Reading a minibinder interface on hexulose-6-phosphate synthase

The surface this binder covers on hexulose-6-phosphate synthase, from Subtercola sp. Z020, consists of a helix carrying arginines and small hydrophobic side chains, a neighbouring histidine-containing loop, and the edge of a sheet. The 88-residue minibinder meets it with its second and third helices and the loop between them.

Target sequence: MSDENADTHLSPHHRDTLEKILSHPVSHNVEWSSARKLLEAAGEVTVRHDGKMVVTLGGETEVFEDFGRKDLDTQQIVDLRRMLHAAGYGRTD

Starting binder: MSIREKIREAMKDIIKKFEKEAKKELKKNPEKKEDFEIIQLELEYIAKKPFLHFFKHTMEEVKAVSPKVYKKLEKHSKKVLKLLEKLQ

Predicted complex (target, then binder):
């Protein structure tokens, strides 16, 4: 449904991943396998023929090239935080 | 000066202040380096694309990582918040 509350539709695993991506201080233990599953649940994920991952979330589109690495790097965390906030996740209070 | 130009100037000011205070903090607490790098990247993004909700997140992150640095930024952050609220 087009007017759903974003947080209410995440599984416990997806919420755990979301919390880790948004955590303070930064979490270095966010695996791409978990992040991809969250992004597939929260938005749209397409892997292009050239092996790049295209994520559309919150009206933002980003292309990730190094998503085969075990854990998210610093720039990837910042990009995903930005996109998740644009989609309405991570509300304060 | 447009509201977006005022925000860009205010963001330059808070980024400069943050860099100064973070360098001081890193001398005592070098383990915070990556957290400060993340904060820097977030502030730079907000300077390019103003985003109230993300700025609030970033300032809560500063507070969690270093209450000292957060306190030094309070005046700058209030100015940015006021301007971002006008953009909404």
């Amino acid at each position: 449904m087009s007017d759903e509350n974003a947080d209410t539709h995440l599984s416990p695993h997806h919420r755990d991943t979301l919390e880790k991506i948004l955590s303070h201080p930064v979490s270095h233990n966010v695996e791409w396998s978990s992040a991809r599953k969250l992004l597939e649940a929260a938005g749209e994920v397409t892997v292009r023929h050239d092996g790049k991952m295209v994520v559309t979330l919150g009206g933002e589109t980003e292309v990730f090239e190094d998503f085969g690495r075990k854990d998210l790097d610093t720039q990837q965390i910042v990009d995903l935080r930005r996109m998740l906030h644009a989609a309405g996740y991570g509300r304060t209070d | 000066m447009s509201i977006r130009e005022k925000i860009r100037e205010a963001m330059k000011d808070i980024i400069k202040k943050f860099e100064k205070e973070a360098k001081k903090e890193l001398k005592k607490n070098p383990e915070k380096k990556e957290d400060f790098e993340i904060i820097q990247l977030e502030l730079e993004y907000i300077a390019k694309k103003p985003f109230l909700h993300f700025f609030k997140h970033t300032m809560e992150e500063v507070k969690a990582v270093s209450p000292k640095v957060y306190k030094k930024l309070e005046k700058h952050s209030k100015k940015v918040l006021k301007l971002l609220e006008k953009l909404q």

All structures and outcomes here come from computational prediction, not from laboratory measurement. Every change is made in the binder, and each variant is compared with the baseline, the best design so far.

Problem: Does Lys49→Arg sacrifice predicted binding strength?

Solution: No, predicted strength is preserved, and the baseline stays. In the binder's connecting loop, either positive side chain forms a salt bridge with target Glu60. Arginine also comes close to the like charge of target Arg82, at no evident net cost.

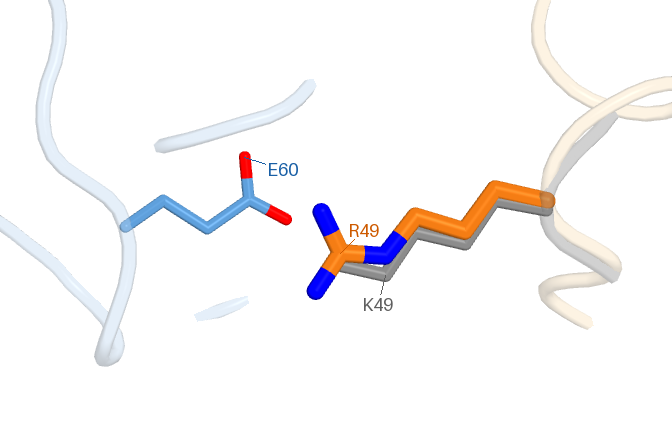
Lys49→Arg beside target Glu60, with the old side chain gray, the new one orange and target residues blue. Dashes in these pictures mark polar contacts in a single prediction; the description keeps to bonds found in a majority of the models.

Problem: Can you tell whether Asp35→Asn damages the modelled interface?

Solution: Binding likely holds in the model, and the baseline is unchanged. On the binder's second helix, asparagine keeps the hydrogen bond to the backbone of target Val26 but leaves target Pro25. Binder His57 gains contact with target His24. The negative charge at 35 appears dispensable.

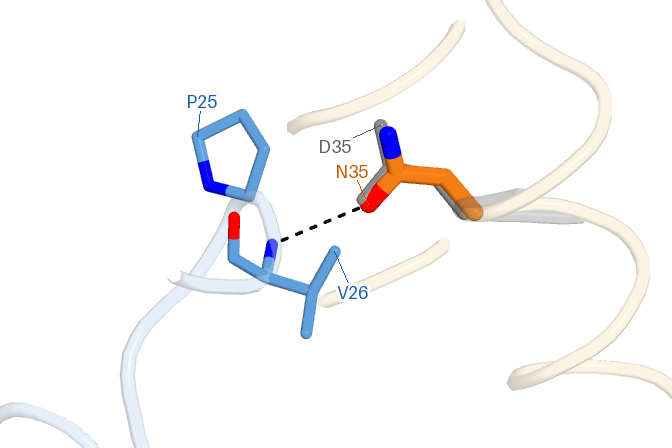
Asp35→Asn with target Pro25 and Val26.

Problem: Is predicted binding lost with Ile38→Phe + Phe51→Met + Glu61→Leu?

Solution: Yes, predicted binding declines, so the variant is dropped. On the second helix, Phe38 adds target Ile77 and Arg81 to isoleucine's contacts. In the loop, Met51 trades target His85 for Arg82. On the third helix, Leu61 touches target Pro25, giving up His24 and a salt bridge with Arg81. Binder Glu34 also loses several contacts. The larger ring may displace its neighbours, but no change is isolated.

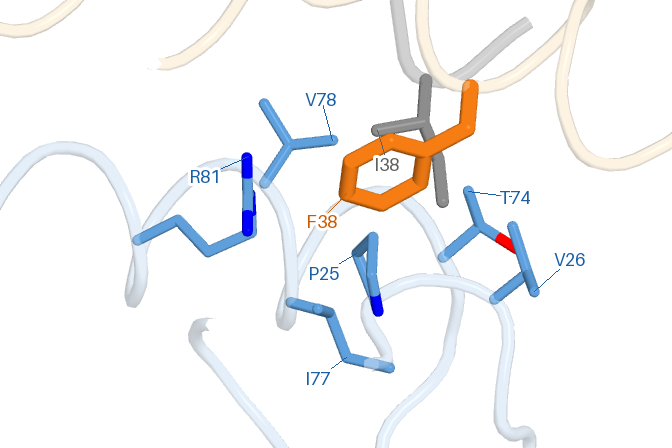
Ile38→Phe among target Val26, Thr74, Ile77, Val78 and Arg81.

Problem: What is your call on Leu41→Ile + Glu42→Asp + Glu61→Ser: keep, cut, or indifferent?

Solution: Cut; predicted binding worsens greatly, and the binder cannot be placed reliably. In the baseline, Leu41 and Glu42 on the second helix cover target Val78, while binder Glu42 and Glu61 both pair with target Arg81. Shortening both glutamates may put that arginine out of reach, though the reshaped side chain at 41 could also contribute.

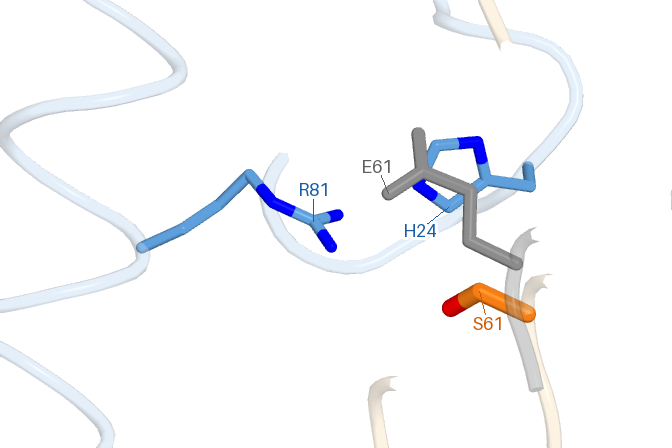
Glu61→Ser near target His24 and Arg81.

Problem: Does Glu34→Tyr + Glu42→Asp + Phe54→Met give up predicted strength?

Solution: Yes, a great deal in the prediction, with no dependable binding arrangement, so it is discarded. The baseline's Glu34, on the second helix, hydrogen-bonds to target His28 and Thr74. Its Phe54, on the third, lies against target Arg81, Arg82 and His85. Both are replaced while the acid at 42 is shortened, so the cause remains open.

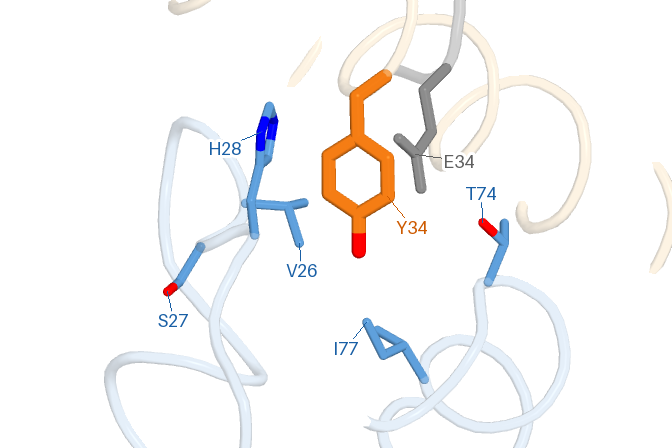
Glu34→Tyr near target Val26, His28 and Thr74.

Problem: Would you say Glu42→Gln + Glu61→Met harms the modelled interface?

Solution: No, it is predicted to benefit binding and becomes the baseline. Gln42 stays on target Val78 and meets Arg81 with a hydrogen bond in place of a salt bridge. Met61 also gives up pairing with Arg81 but stays against target His24. Binder His57 gains target Leu22 and loses its hydrogen bond to His85. Nonpolar packing may matter more here than paired charges, although neither change is tested alone.

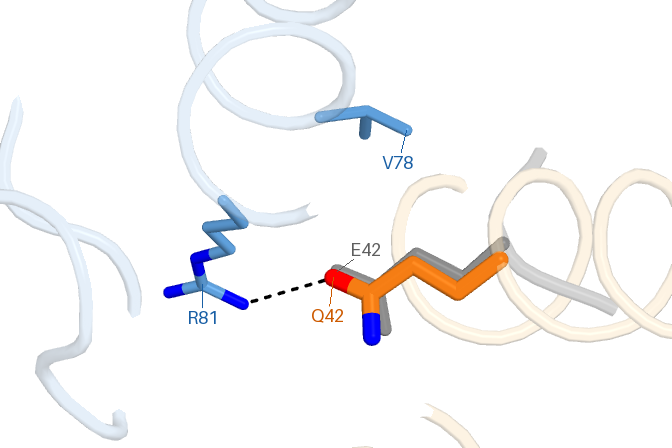
Glu42→Gln with target Val78 and Arg81.

Problem: Does predicted binding fall with Gln42→Trp + Tyr45→Gly + Glu60→Ser?

Solution: Yes, predicted binding falls sharply, leaving the placement uncertain, and the baseline stands. Tryptophan may crowd the space by target Val78 and Arg81. Glycine removes the ring resting on target Arg82 and tends to destabilize a helix. Binder Glu60, on the third helix, only grazes target His24, making it a less obvious suspect.

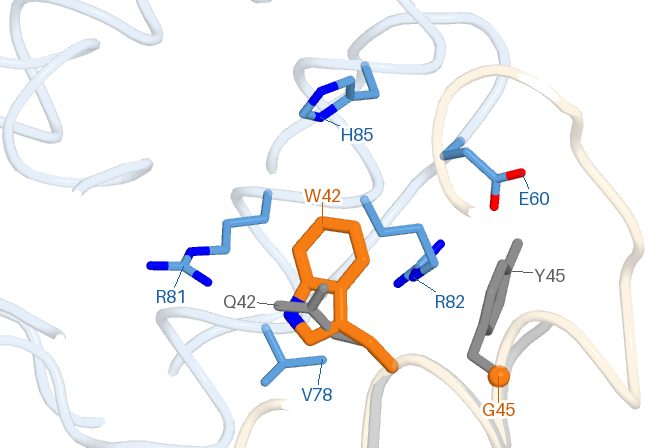
Gln42→Trp + Tyr45→Gly laid onto the earlier design's pose, near target Val78, Arg81 and Arg82.

Problem: Keep, cut, or indifferent for Gln42→Trp + Phe54→Met?

Solution: Cut; computed binding is far worse, and no convincing complex emerges. The variant replaces both the glutamine that hydrogen-bonds to target Arg81 and the ring spanning target Arg81, Arg82 and His85. Each change has appeared in another poor combination, which casts suspicion on both without separating them.

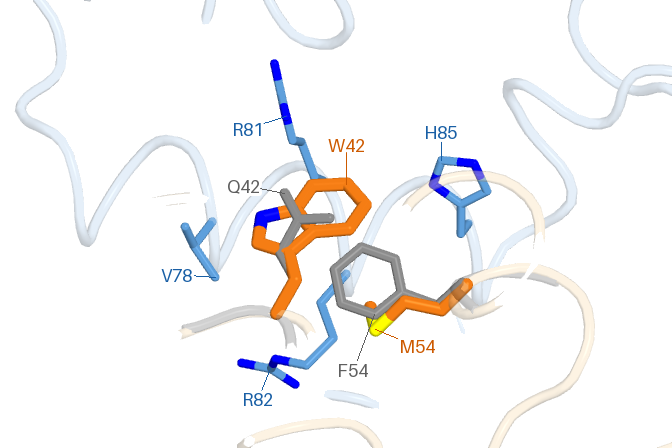
Gln42→Trp + Phe54→Met laid onto the earlier design's pose, near target Val78, Arg81, Arg82 and His85.

Problem: Does Leu41→Ala cost predicted binding strength?

Solution: Yes, predicted strength is sacrificed, and leucine stays. Alanine still touches target Val78, but its methyl group offers much less hydrophobic surface. The likely lesson is that a contact can survive while burying too little.

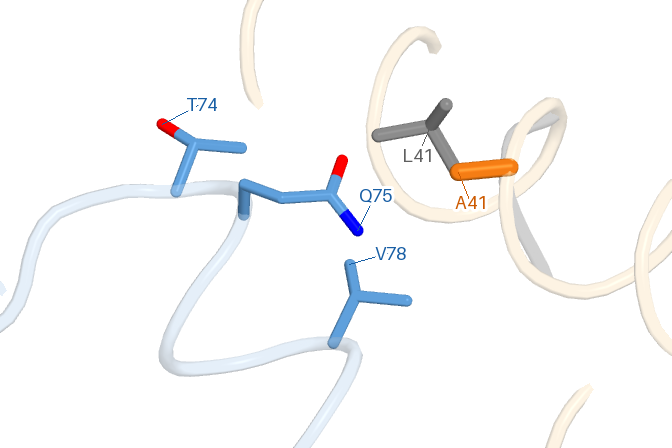
Leu41→Ala near target Thr74, Gln75 and Val78.

Problem: Can you tell whether Glu34→Ile + Ile38→Leu + Phe54→Gln damages the modelled interface?

Solution: Yes, predicted binding suffers badly, with no trustworthy placement, so the variant is set aside. Isoleucine cannot make Glu34's hydrogen bonds to target His28 and Thr74. Leucine reshapes the side chain covering target Val26, Thr74 and Val78, and glutamine removes the ring at 54. Every variant replacing Phe54 fares very poorly, but always alongside other changes.

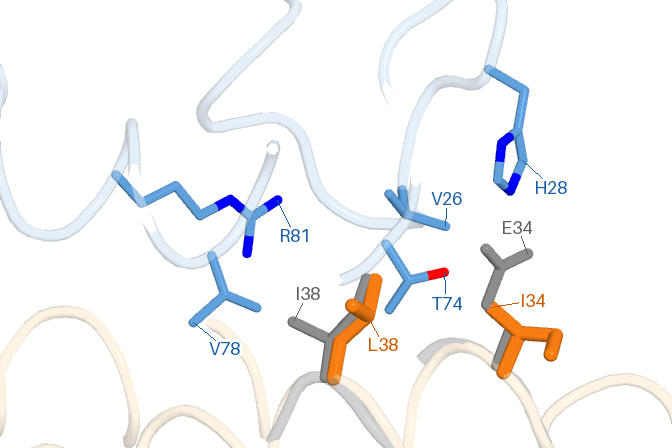
Glu34→Ile + Ile38→Leu laid onto the earlier design's pose, near target Val26, His28, Thr74 and Val78.

Problem: Is predicted binding lost with His57→Phe?

Solution: No, predicted binding is gained, and this becomes the baseline. On the third helix, phenylalanine keeps histidine's contacts with target Leu22, Arg81 and His85 and adds His24. The histidine had already lost its hydrogen bond, so a larger, nonpolar ring plausibly fills this space better at little cost.

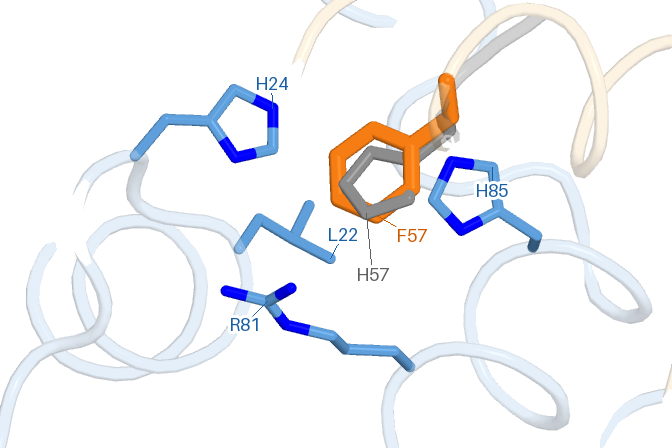
His57→Phe among target Leu22, His24, Arg81 and His85.

Problem: What is your call on Glu60→Met + Met61→Leu: keep, cut, or indifferent?

Solution: Cut; predicted binding worsens. Binder Met60 just brushes target Thr92, whereas the glutamate brushed His24. Leu61 makes only glancing contact with target His24 and Arg81, and binder Phe57 loses His24 too. Looser packing around that histidine is a plausible cause, though either change could be responsible.

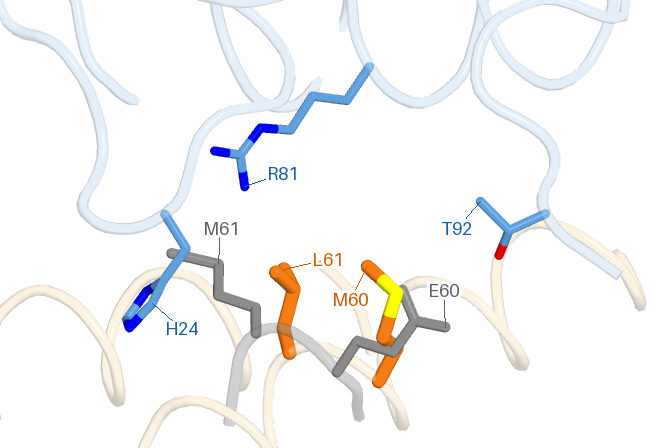
Glu60→Met + Met61→Leu near target His24, Arg81 and Thr92.

Problem: Does Phe57→Leu sacrifice predicted binding strength?

Solution: Yes, predicted strength drops steeply and the binder's position becomes unreliable, so phenylalanine stays. Leucine is hydrophobic too, but it is shorter and branched. Since both histidine and phenylalanine support a complex, a flat ring probably suits the space among target Leu22, His24, Arg81 and His85.

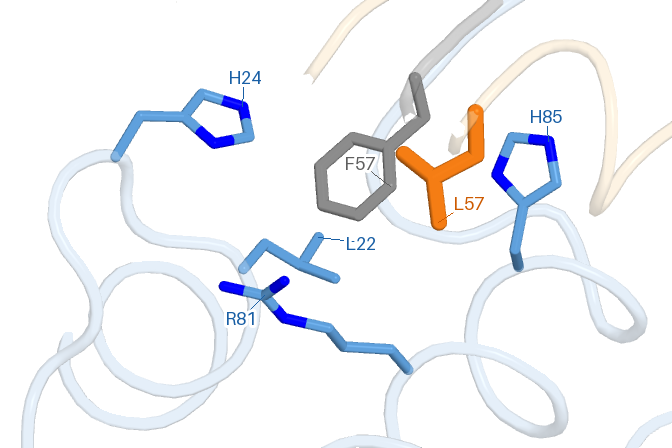
Phe57→Leu with target Leu22, His24, Arg81 and His85.

Problem: Would you say Met61→Ile harms the modelled interface?

Solution: Yes, binding is expected to suffer, and methionine is retained. Isoleucine still lies against target His24, but binder Phe57 loses contact with that residue, as it does in the variant with Met60 and Leu61. A flexible, unbranched chain may let positions 57 and 61 share the histidine more easily.

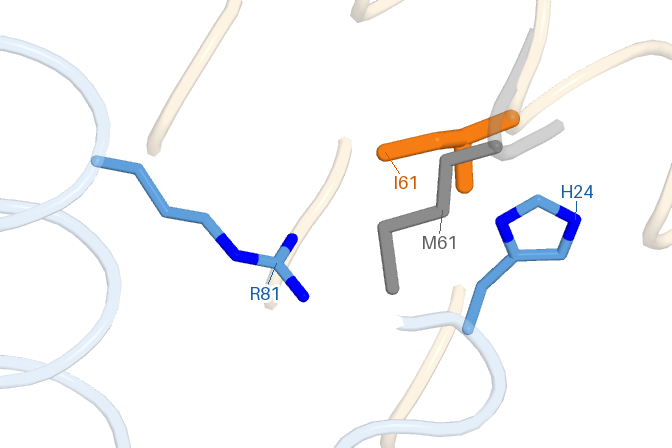
Met61→Ile beside target His24 and Arg81.

Problem: Does predicted binding fall with Gln42→Glu + Tyr45→Asp + Lys49→Arg?

Solution: No, predicted binding rises, giving a new baseline. Glu42 restores the salt bridge with target Arg81, and Asp45 replaces tyrosine's packing on target Arg82 with another salt bridge. Arg49 pairs with target Glu62 instead of Glu60, lies against Arg82 and makes a backbone hydrogen bond with it. Binder Leu41 gains target Gln75 and Phe51 gains Arg82, while binder Glu34 and Asp35 lose hydrogen bonds to target Thr74 and Val26, respectively.

Arg49 alone makes no predicted difference in the starting design. Here Asp45 may ease the repulsion between it and target Arg82, but the credit belongs to the set.

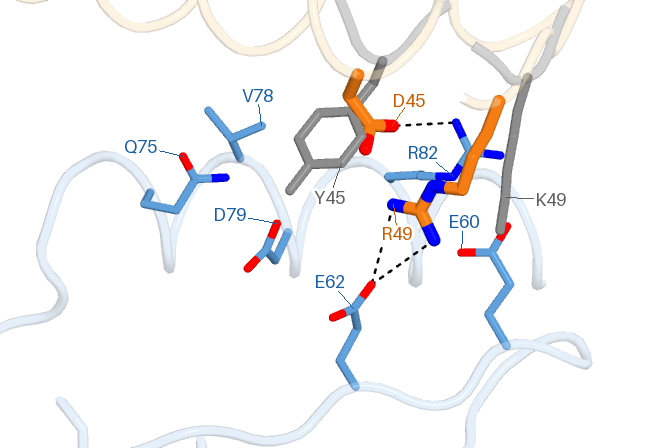
Tyr45→Asp + Lys49→Arg near target Glu60, Glu62 and Arg82.

Problem: Keep, cut, or indifferent for Ile14→Met + Asp45→Glu?

Solution: Cut; computed binding worsens. Glu45 still pairs with target Arg82 and now packs against it, but binder Arg49 loses its backbone hydrogen bond to that residue and Phe51 loses contact with it. The longer acid may disturb this cluster. Position 14, on the first helix, has no consistent target contact in either form, though it could act through the fold.

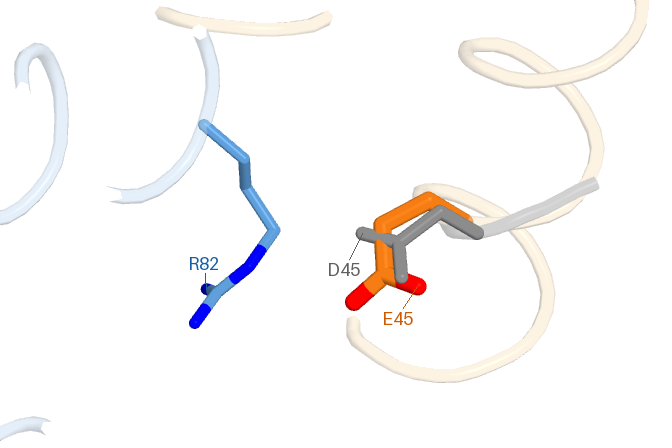
Asp45→Glu beside target Arg82.

Problem: Does Phe57→Met give up predicted strength?

Solution: Yes, predicted strength declines, and the baseline stands. Methionine retains target His85 but loses Leu22, His24 and Arg81. Binder Phe51 also leaves target His85. New contacts from binder His53 to that histidine and from binder Asp35 to the backbone of target Val26 apparently do not compensate, again suggesting that 57 needs a ring.

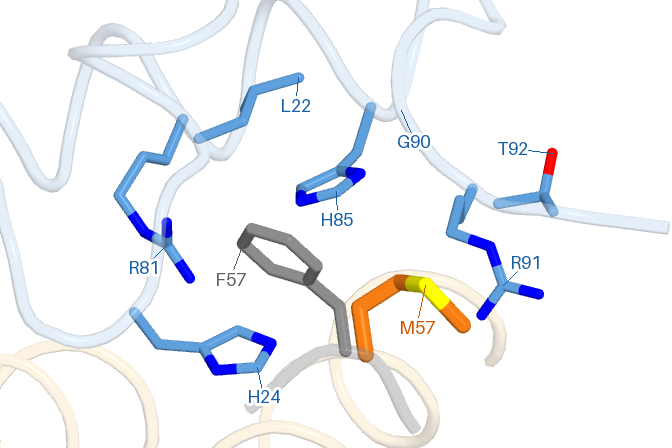
Phe57→Met among target Leu22, His24, Arg81 and His85.

The best design overall carries Tyr45→Asp + Lys49→Arg + His57→Phe + Glu61→Met, with position 42 back at its original glutamate. Its predicted binding is far better than the starting design's, and its interface is modelled with confidence.

Final binder: MSIREKIREAMKDIIKKFEKEAKKELKKNPEKKEDFEIIQLELEDIAKRPFLHFFKFTMEMVKAVSPKVYKKLEKHSKKVLKLLEKLQ

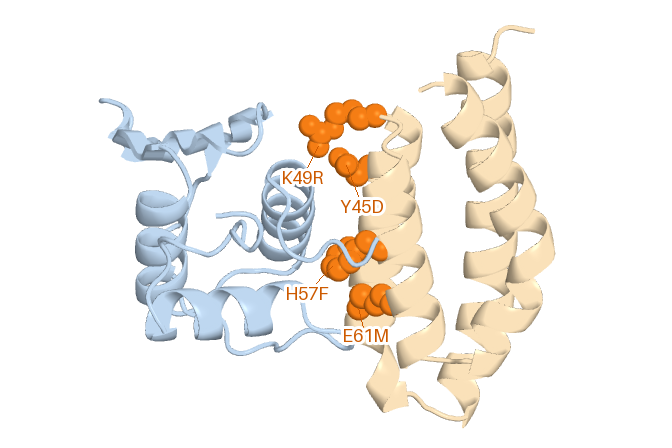
The whole final complex, with the target pale blue, the binder pale orange and side chains that differ from the start as orange spheres.

The predictions favor a binder with aromatic rings around target His85: above all Phe57, which also reaches target Leu22, His24 and Arg81, supported by Phe54 and Phe51, whose roles are not isolated. They favor flexible methionine at 61 against target His24, and hydrophobic cover for target Val78 from binder Ile38 and Leu41. The favored charges work as a group: binder Glu42 for target Arg81, although glutamine also serves in an improved variant, short Asp45 for target Arg82, and binder Arg49 for target Glu62.

The predictions argue against leucine or methionine at 57, isoleucine at 61 and alanine at 41. On the weaker evidence of combined changes, they also discourage aspartate or tryptophan at 42, lengthening the acid at 45, and replacing Glu34 or Phe54.